Scientist: The target is a DUF1150 domain-containing protein from Pseudomonadota: MLNDENTPRFDAEPIVYIRHLGADEVQDLVPANALEGIGRPEDLFIVSSADGQQLAIVEGRDAAFAAARLHDLTPVSVH

The starting nanobody, numbered sequentially, is: QVQLVESGGGLVQAGGSLRLSCAASGFTFNILAMYWYRQAPGKEREWVAAIDYSTGTTRYADSVKGRFTISRDNAKNTVYLQMNSLKPEDTAVYYCNVMRRESPRLQIYYWGQGTQVTVSA

The two are predicted to dock like this:
């Protein structure tokens, strides 16, 4: 049995979905103290796993893609 | 990174009580908030309760107000959910979740594995 480094890999990095948060979603998903530290709350993106688990909230679309790549994930935009 | 371990789930009669625990370990500074979510079979995961780590302010979903209480023990990096007056509709897997600030632009969620709560009629 091969270890996890030897699993078959055609596209090895997991896919994550990046989506813009609407203003009402921000109210529900982002605690008030976190909003005080965010410069542009209208420019927030959520990063989710393929099974729908919320992984991160990021200010800026390019920053969201960069964060996913830094964690060895493959980011894809979704509506 | 941050590891979360929930415990305290089980089988309980309607009207009974349970206390859930969520122990956070690993890289635990800059936690902004901790949350409880739940997911019943065939349903979407729903938010239950939250505690703000800086102020201690608590918030609850309407369906649990007056019955559930979130609290924390900073010395142990542990959050609790005291569940009273349990109803069959409270049956779900309960998940602990934290939001941690990685950088000004990046807030990361960490999830626990979940603990089953079953409330029998």
């Amino acid at each position: 049995m091969l270890n996890d480094e030897n699993t078959p890999r055609f596209d090895a990095e997991p896919i994550v979905y990046i989506r813009h948060l609407g203003a009402d979603e921000v109210q529900d998903l982002v605690p008030a103290n976190a909003l005080e530290g965010i410069g542009r709350p209208e420019d927030l993106f959520i990063v989710s796993s393929a099974d729908g688990q919320q992984l991160a909230i990021v200010e800026g679309r390019d920053a969201a893609f960069a964060a996913a790549r830094l964690h060895d994930l493959t980011p894809v935009s979704v509506h | 990174q941050v590891q979360l371990v929930e415990s305290g789930g089980g089988l309980v009669q309607a009207g009974g009580s349970l206390r859930l625990s969520c122990a956070a370990s690993g890289f635990t500074f800059n936690i902004l908030a901790m949350y409880w979510y739940r997911q019943a079979p065939g349903k979407e995961r729903e938010w239950v309760a939250a505690i703000d780590y800086s102020t201690g302010t608590t918030r609850y979903a309407d369906s649990v107000k007056g019955r559930f209480t979130i609290s924390r023990d900073n010395a142990k990096n542990t959050v609790y959910l005291q569940m009273n007056s349990l109803k069959p509709e409270d049956t779900a897997v309960y998940y602990c979740n934290v939001m941690r600030r990685e950088s000004p632009r990046l807030q990361i969620y960490y999830w626990g594995q979940g603990t089953q709560v079953t409330v029998s009629a």

Colleague: Every structure and binding outcome here is a prediction from computer modeling, not a measurement.

Scientist: The first round is Q to L at position 107, in CDR3. That glutamine pairs its backbone with target I57. What happens?

Colleague: The calculation strongly favors it, and it becomes the parent sequence. Leucine keeps the backbone hydrogen bond and also packs against I57, probably adding hydrophobic burial that glutamine cannot offer.

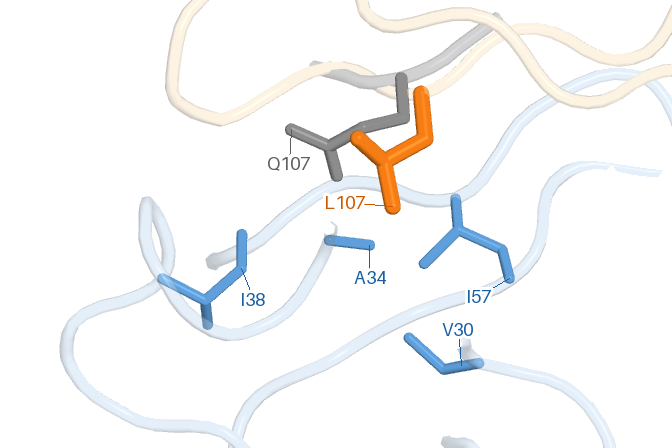
Q to L at position 107 near target A34 and I57, with the old side chain gray, the new one orange and the target blue. The close-ups each come from a single predicted structure, whose polar contacts are dashed; the text follows the consensus of the predictions, so the two can differ.

Scientist: What about Y to F at position 35, in CDR1, with R to L at position 101, in CDR3? The tyrosine hydrogen-bonds to the backbone of target L29, and the arginine to that of target N33 and A34.

Colleague: The pair ranks far lower. F35 only grazes the target, L101 makes no lasting contact, and binder L32 leaves target N33. Both mutations remove hydrogen-bond donors, so either could be responsible.

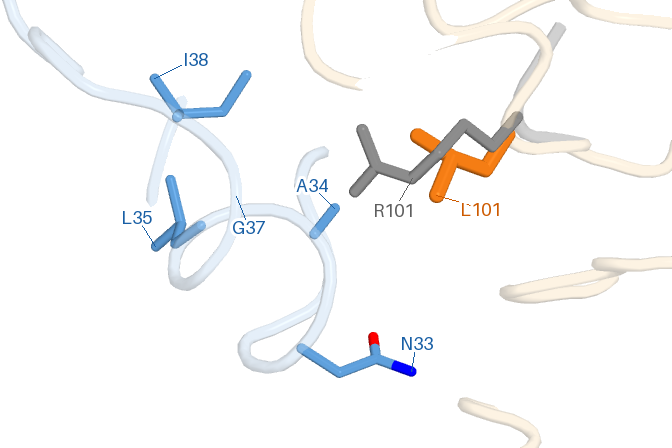
R to L at position 101, near target N33 and A34.

Scientist: And R to F at position 101 alone, replacing that same arginine?

Colleague: It is predicted to be very harmful. Phenylalanine finds no stable contact, and binder L32 again loses target N33. Backbone carbonyls on this target helix seem to need a donor, which the ring lacks.

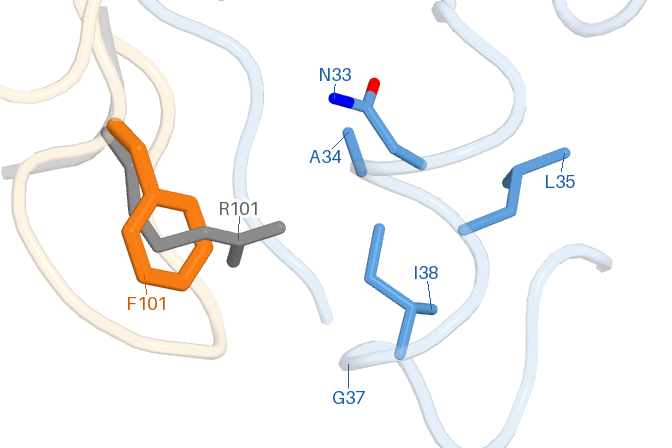
R to F at position 101, near target N33 and A34.

Scientist: Next, in CDR3, come P to G at position 104 and Y to N at position 109. The proline skims target G37 and I38. The tyrosine pairs with target L55's backbone and lies along Q54 through I57.

Colleague: Together they are strongly disfavored. G104 stays peripheral. N109 keeps the pairing and hydrogen-bonds to target Q54, but loses A56 and I57. Reduced packing is a plausible cause, though glycine may also loosen the loop.

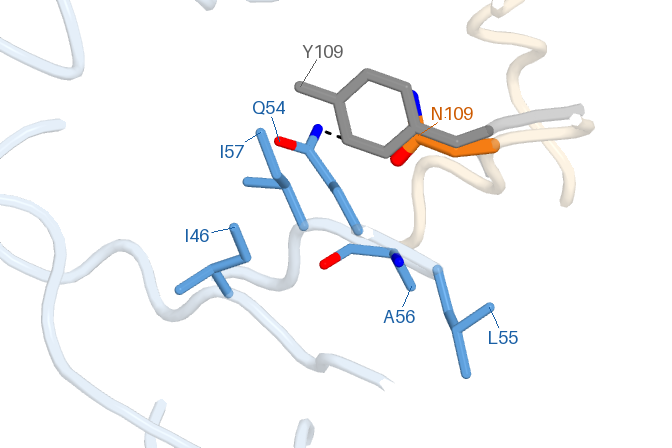
Y to N at position 109, beside target Q54 through I57.

Scientist: How about L to R at position 32, in CDR1, with L to G at position 107? L32 rests on target N33 and A34, and L107 on I57.

Colleague: That ranks much lower, and the modeled placement is too uncertain to read contacts from. Deleting the leucine side chain at 107 could be costly, but the arginine's effect cannot be separated.

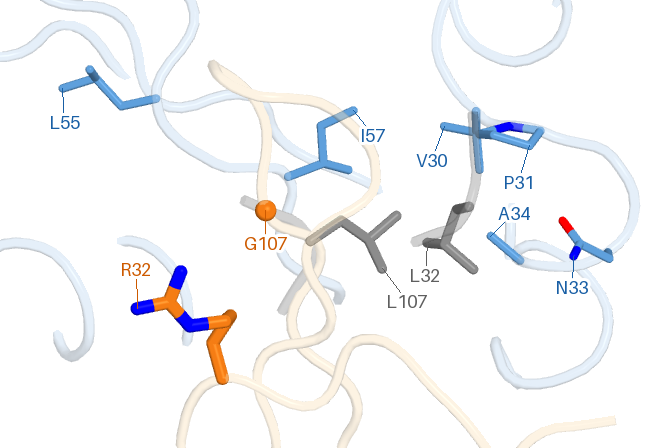
L to G at position 107 and L to R at position 32, near target N33, A34 and I57.

Scientist: Take Y to R at position 53, in CDR2, with Y to F at position 109. Y53 has no persistent contact, while Y109 covers target Q54 through I57.

Colleague: This is predicted to be helpful and becomes the parent sequence. R53 remains unengaged, F109 adds packing against target L29, and binder N97 gains a hydrogen bond to target Q54. The more hydrophobic ring may suit this patch, but neither mutation is isolated.

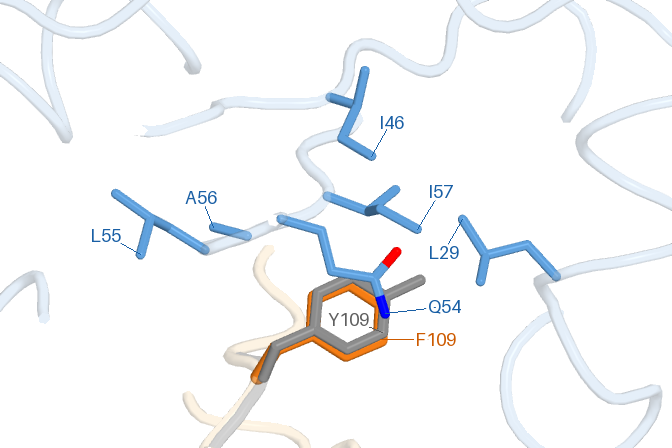
Y to F at position 109, near target L29, I46 and Q54 through I57.

Scientist: What of F to N at position 109, where the ring touches target L29 and Q54 through I57?

Colleague: The design falls far in the ranking. Asparagine hydrogen-bonds to target Q54 but gives up L29, A56 and I57, and binder N97's bond disappears. The backbone pairing survives, so lost nonpolar packing is the likely problem.

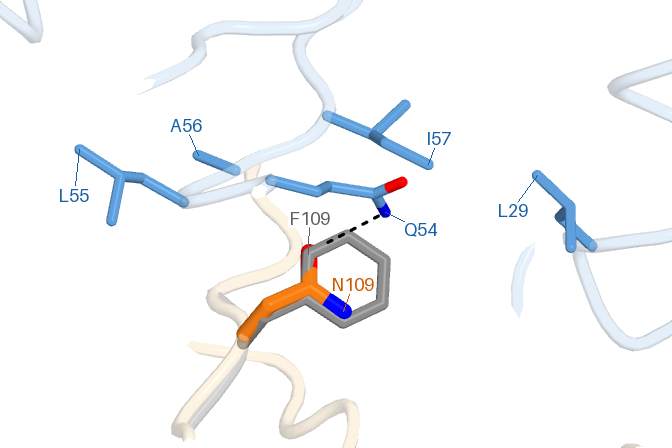
F to N at position 109, near target L29 and Q54 through I57.

Scientist: Now R to S at position 59, in CDR2, with L to I at position 107. R59 hydrogen-bonds to the backbone of target Q27 and D28, and L107 packs against target A34 and I57.

Colleague: The calculation heavily disfavors them. Serine loses touch with the target, and isoleucine keeps the backbone bond to I57 without packing against it. Binder A33 also leaves target P31. Serine's shorter reach, isoleucine's earlier branching or both could explain it.

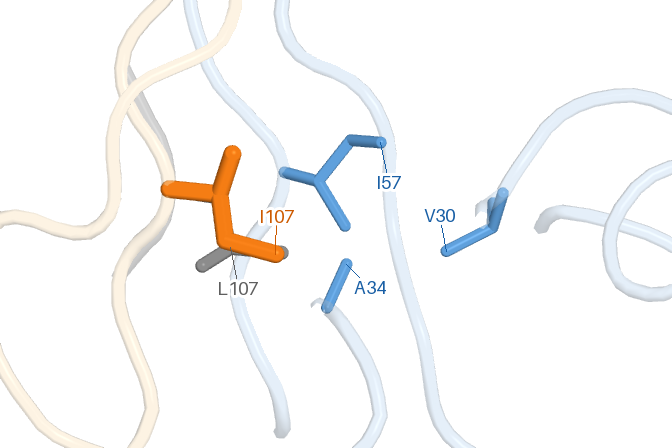
L to I at position 107, near target V30, A34 and I57.

Scientist: Suppose we take F to L at position 109, replacing the ring against target L29 and Q54 through I57.

Colleague: That is predicted to be harmless, with no gain, so F109 stays. Leucine loses target L29 and I57 but still covers Q54 through A56. Apparently a sizable hydrophobic side chain can serve without being aromatic.

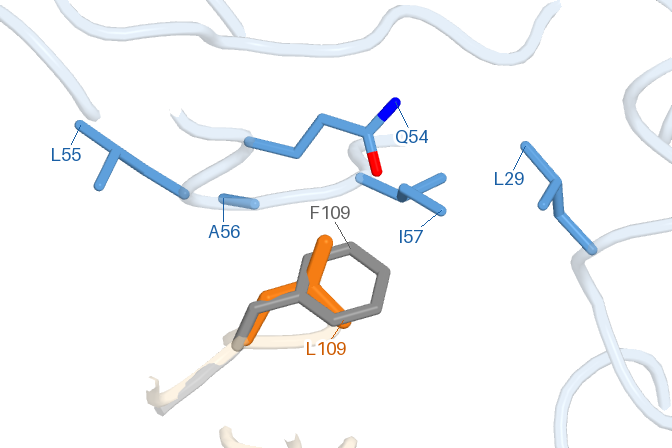
F to L at position 109, near target L29 and Q54 through I57.

Scientist: And L to F at position 32, whose leucine now touches target A34?

Colleague: It ranks higher and joins the parent sequence, although F32 makes no consistent contact. Elsewhere, binder Y35 packs against target P31, and binder Q39 bonds to target D51's backbone. Binder Y37 and N97 lose hydrogen bonds to target Q54, with Y37 packing there instead. The benefit may be indirect, since the phenylalanine's own contacts don't explain it.

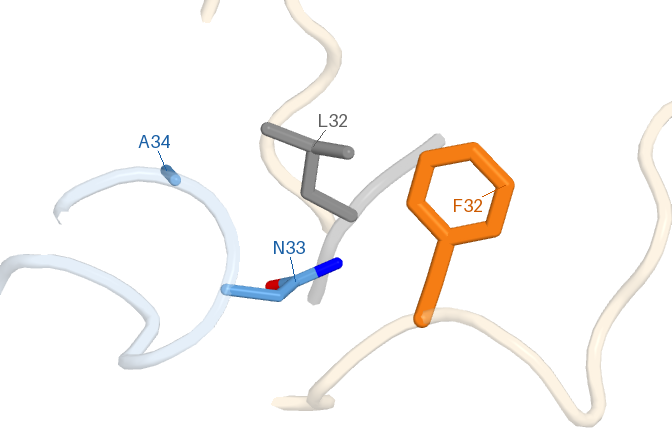
L to F at position 32, near target N33 and A34.

Scientist: On this parent sequence, F109 touches target I46 and Q54 through I57. How does F to N at position 109 fare here?

Colleague: It is strongly disfavored. Asparagine makes only hydrogen bonds, to the backbone of target Q54 and L55. Among other shifts, binder R59 gains a salt bridge with target D28, but that seemingly cannot make up for the lost packing.

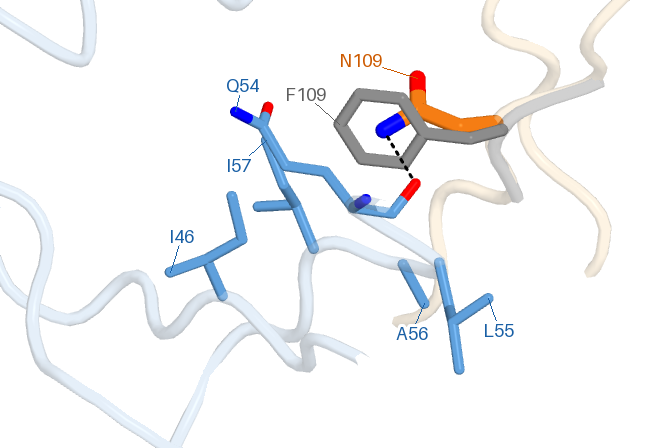
F to N at position 109, near target I46 and Q54 through I57.

Scientist: Consider R to N at position 105, in CDR3. The arginine packs against target E59, pairs with its backbone, and sits near the like-charged target R40.

Colleague: The ranking barely moves, so R105 stays. Asparagine keeps both E59 contacts, and removing the charge appears to buy nothing.

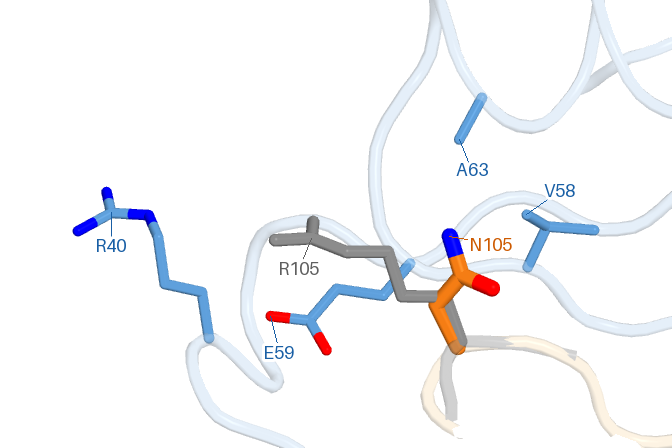
R to N at position 105, near target R40 and E59.

Scientist: What about R to I at position 101 with F to L at position 109? R101 bonds to target A34's backbone and touches G37, while F109 covers target I46 and Q54 through I57.

Colleague: They are predicted to be very harmful. I101 packs against target A34 without the hydrogen bond, and L109 loses I46. Leucine was tolerated on an earlier parent sequence, so I suspect mainly the missing arginine.

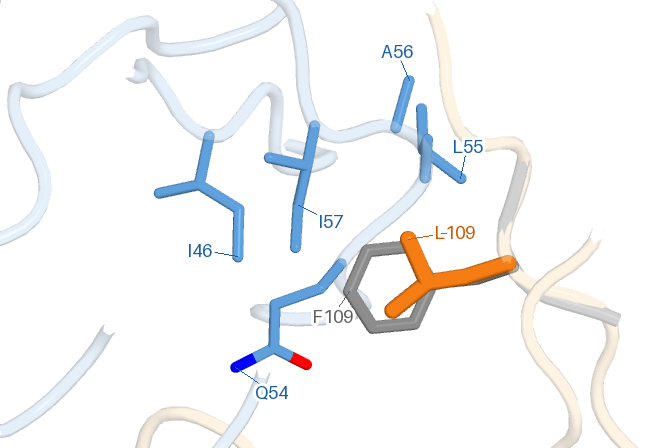
F to L at position 109, near target I46 and Q54 through I57.

Scientist: Then I to L at position 108, a CDR3 residue that only brushes target L55 and A56?

Colleague: It ranks about level and isn't kept. Leucine is just as marginal, probably because this side chain points away from the target strand.

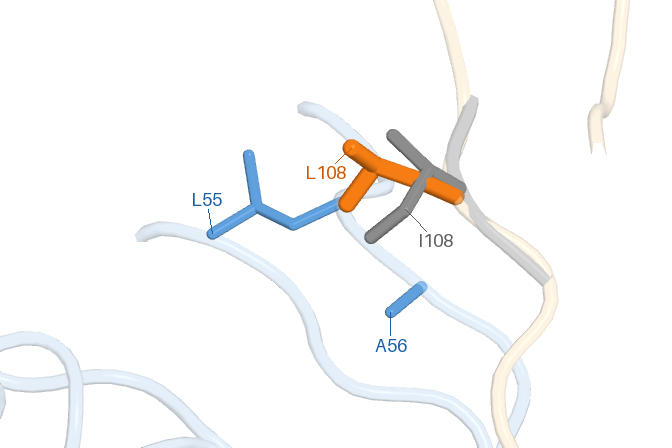
I to L at position 108, near target L55 and A56.

Scientist: How does R to L at position 105 do, at that spot against target E59 and near R40?

Colleague: The calculation is indifferent, and the parent sequence stands. Leucine preserves the E59 packing and pairing, suggesting that this position works largely through its backbone.

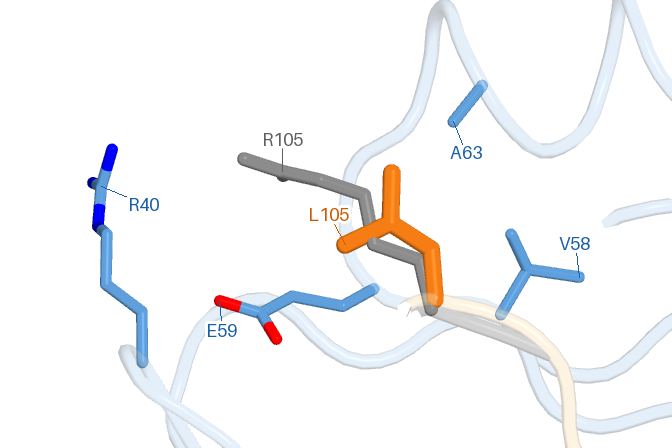
R to L at position 105, near target R40 and E59.

Scientist: And R to S at position 53, where the arginine hardly reaches target N33?

Colleague: It is predicted to be harmless, but isn't adopted. Serine makes no lasting contact, and there was probably little to lose.

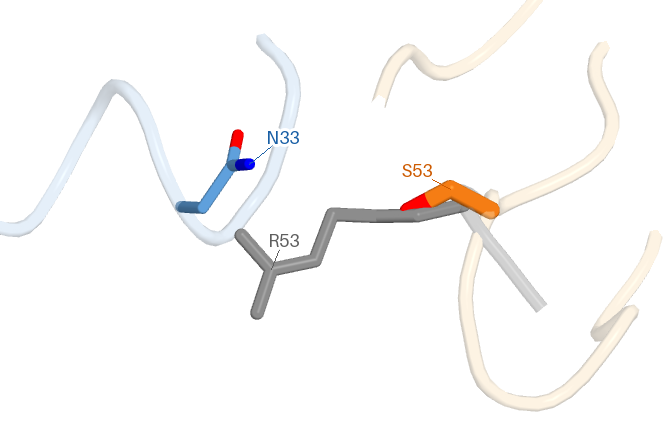
R to S at position 53, near target N33.

Scientist: What about R to H at position 53 with P to S at position 104? The old residues just graze target N33 and G37, respectively.

Colleague: The ranking is essentially unchanged, so neither is kept. Histidine packs against target N33, and serine skims G37 and E59. Both positions seem too peripheral to matter much.

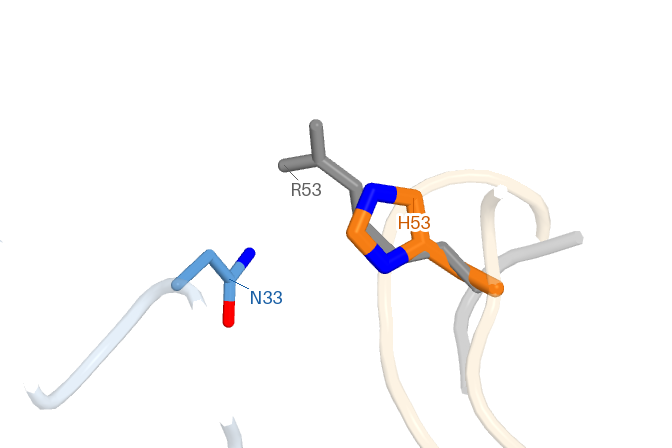
R to H at position 53, near target N33.

Scientist: Which design is best overall?

Colleague: The one carrying F32, R53, L107 and F109. It ranks far above the start, with a confidently modeled interface: QVQLVESGGGLVQAGGSLRLSCAASGFTFNIFAMYWYRQAPGKEREWVAAIDRSTGTTRYADSVKGRFTISRDNAKNTVYLQMNSLKPEDTAVYYCNVMRRESPRLLIFYWGQGTQVTVSA

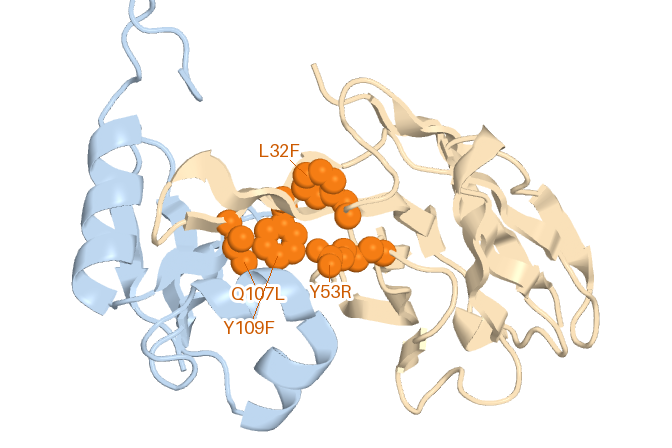
The final complex, with the target pale blue, the binder pale orange and side chains that differ from the start as orange spheres.

Scientist: So what does this target want from a binder?

Colleague: The predictions favor a CDR3 that pairs backbones with the target strand, joining binder positions 105, 107 and 109 to target E59, I57 and L55. They favor leucine at 107, packed against target A34 and I57, and a large hydrophobic residue such as phenylalanine at 109. Arginine is preferred at 101, donating a hydrogen bond to target A34's backbone, and phenylalanine at 32, for unclear reasons.

Binder Y35 and R59, which bond to the backbone of target Q27 through L29, look worth keeping, though neither is changed alone. Framework residues, including W47 and W111, complete the modeled interface. Positions 53, 104, 105 and 108 tolerate the substitutions tried. The predictions argue against asparagine at 109, nonpolar residues at 101 and, less certainly, glycine or isoleucine at 107.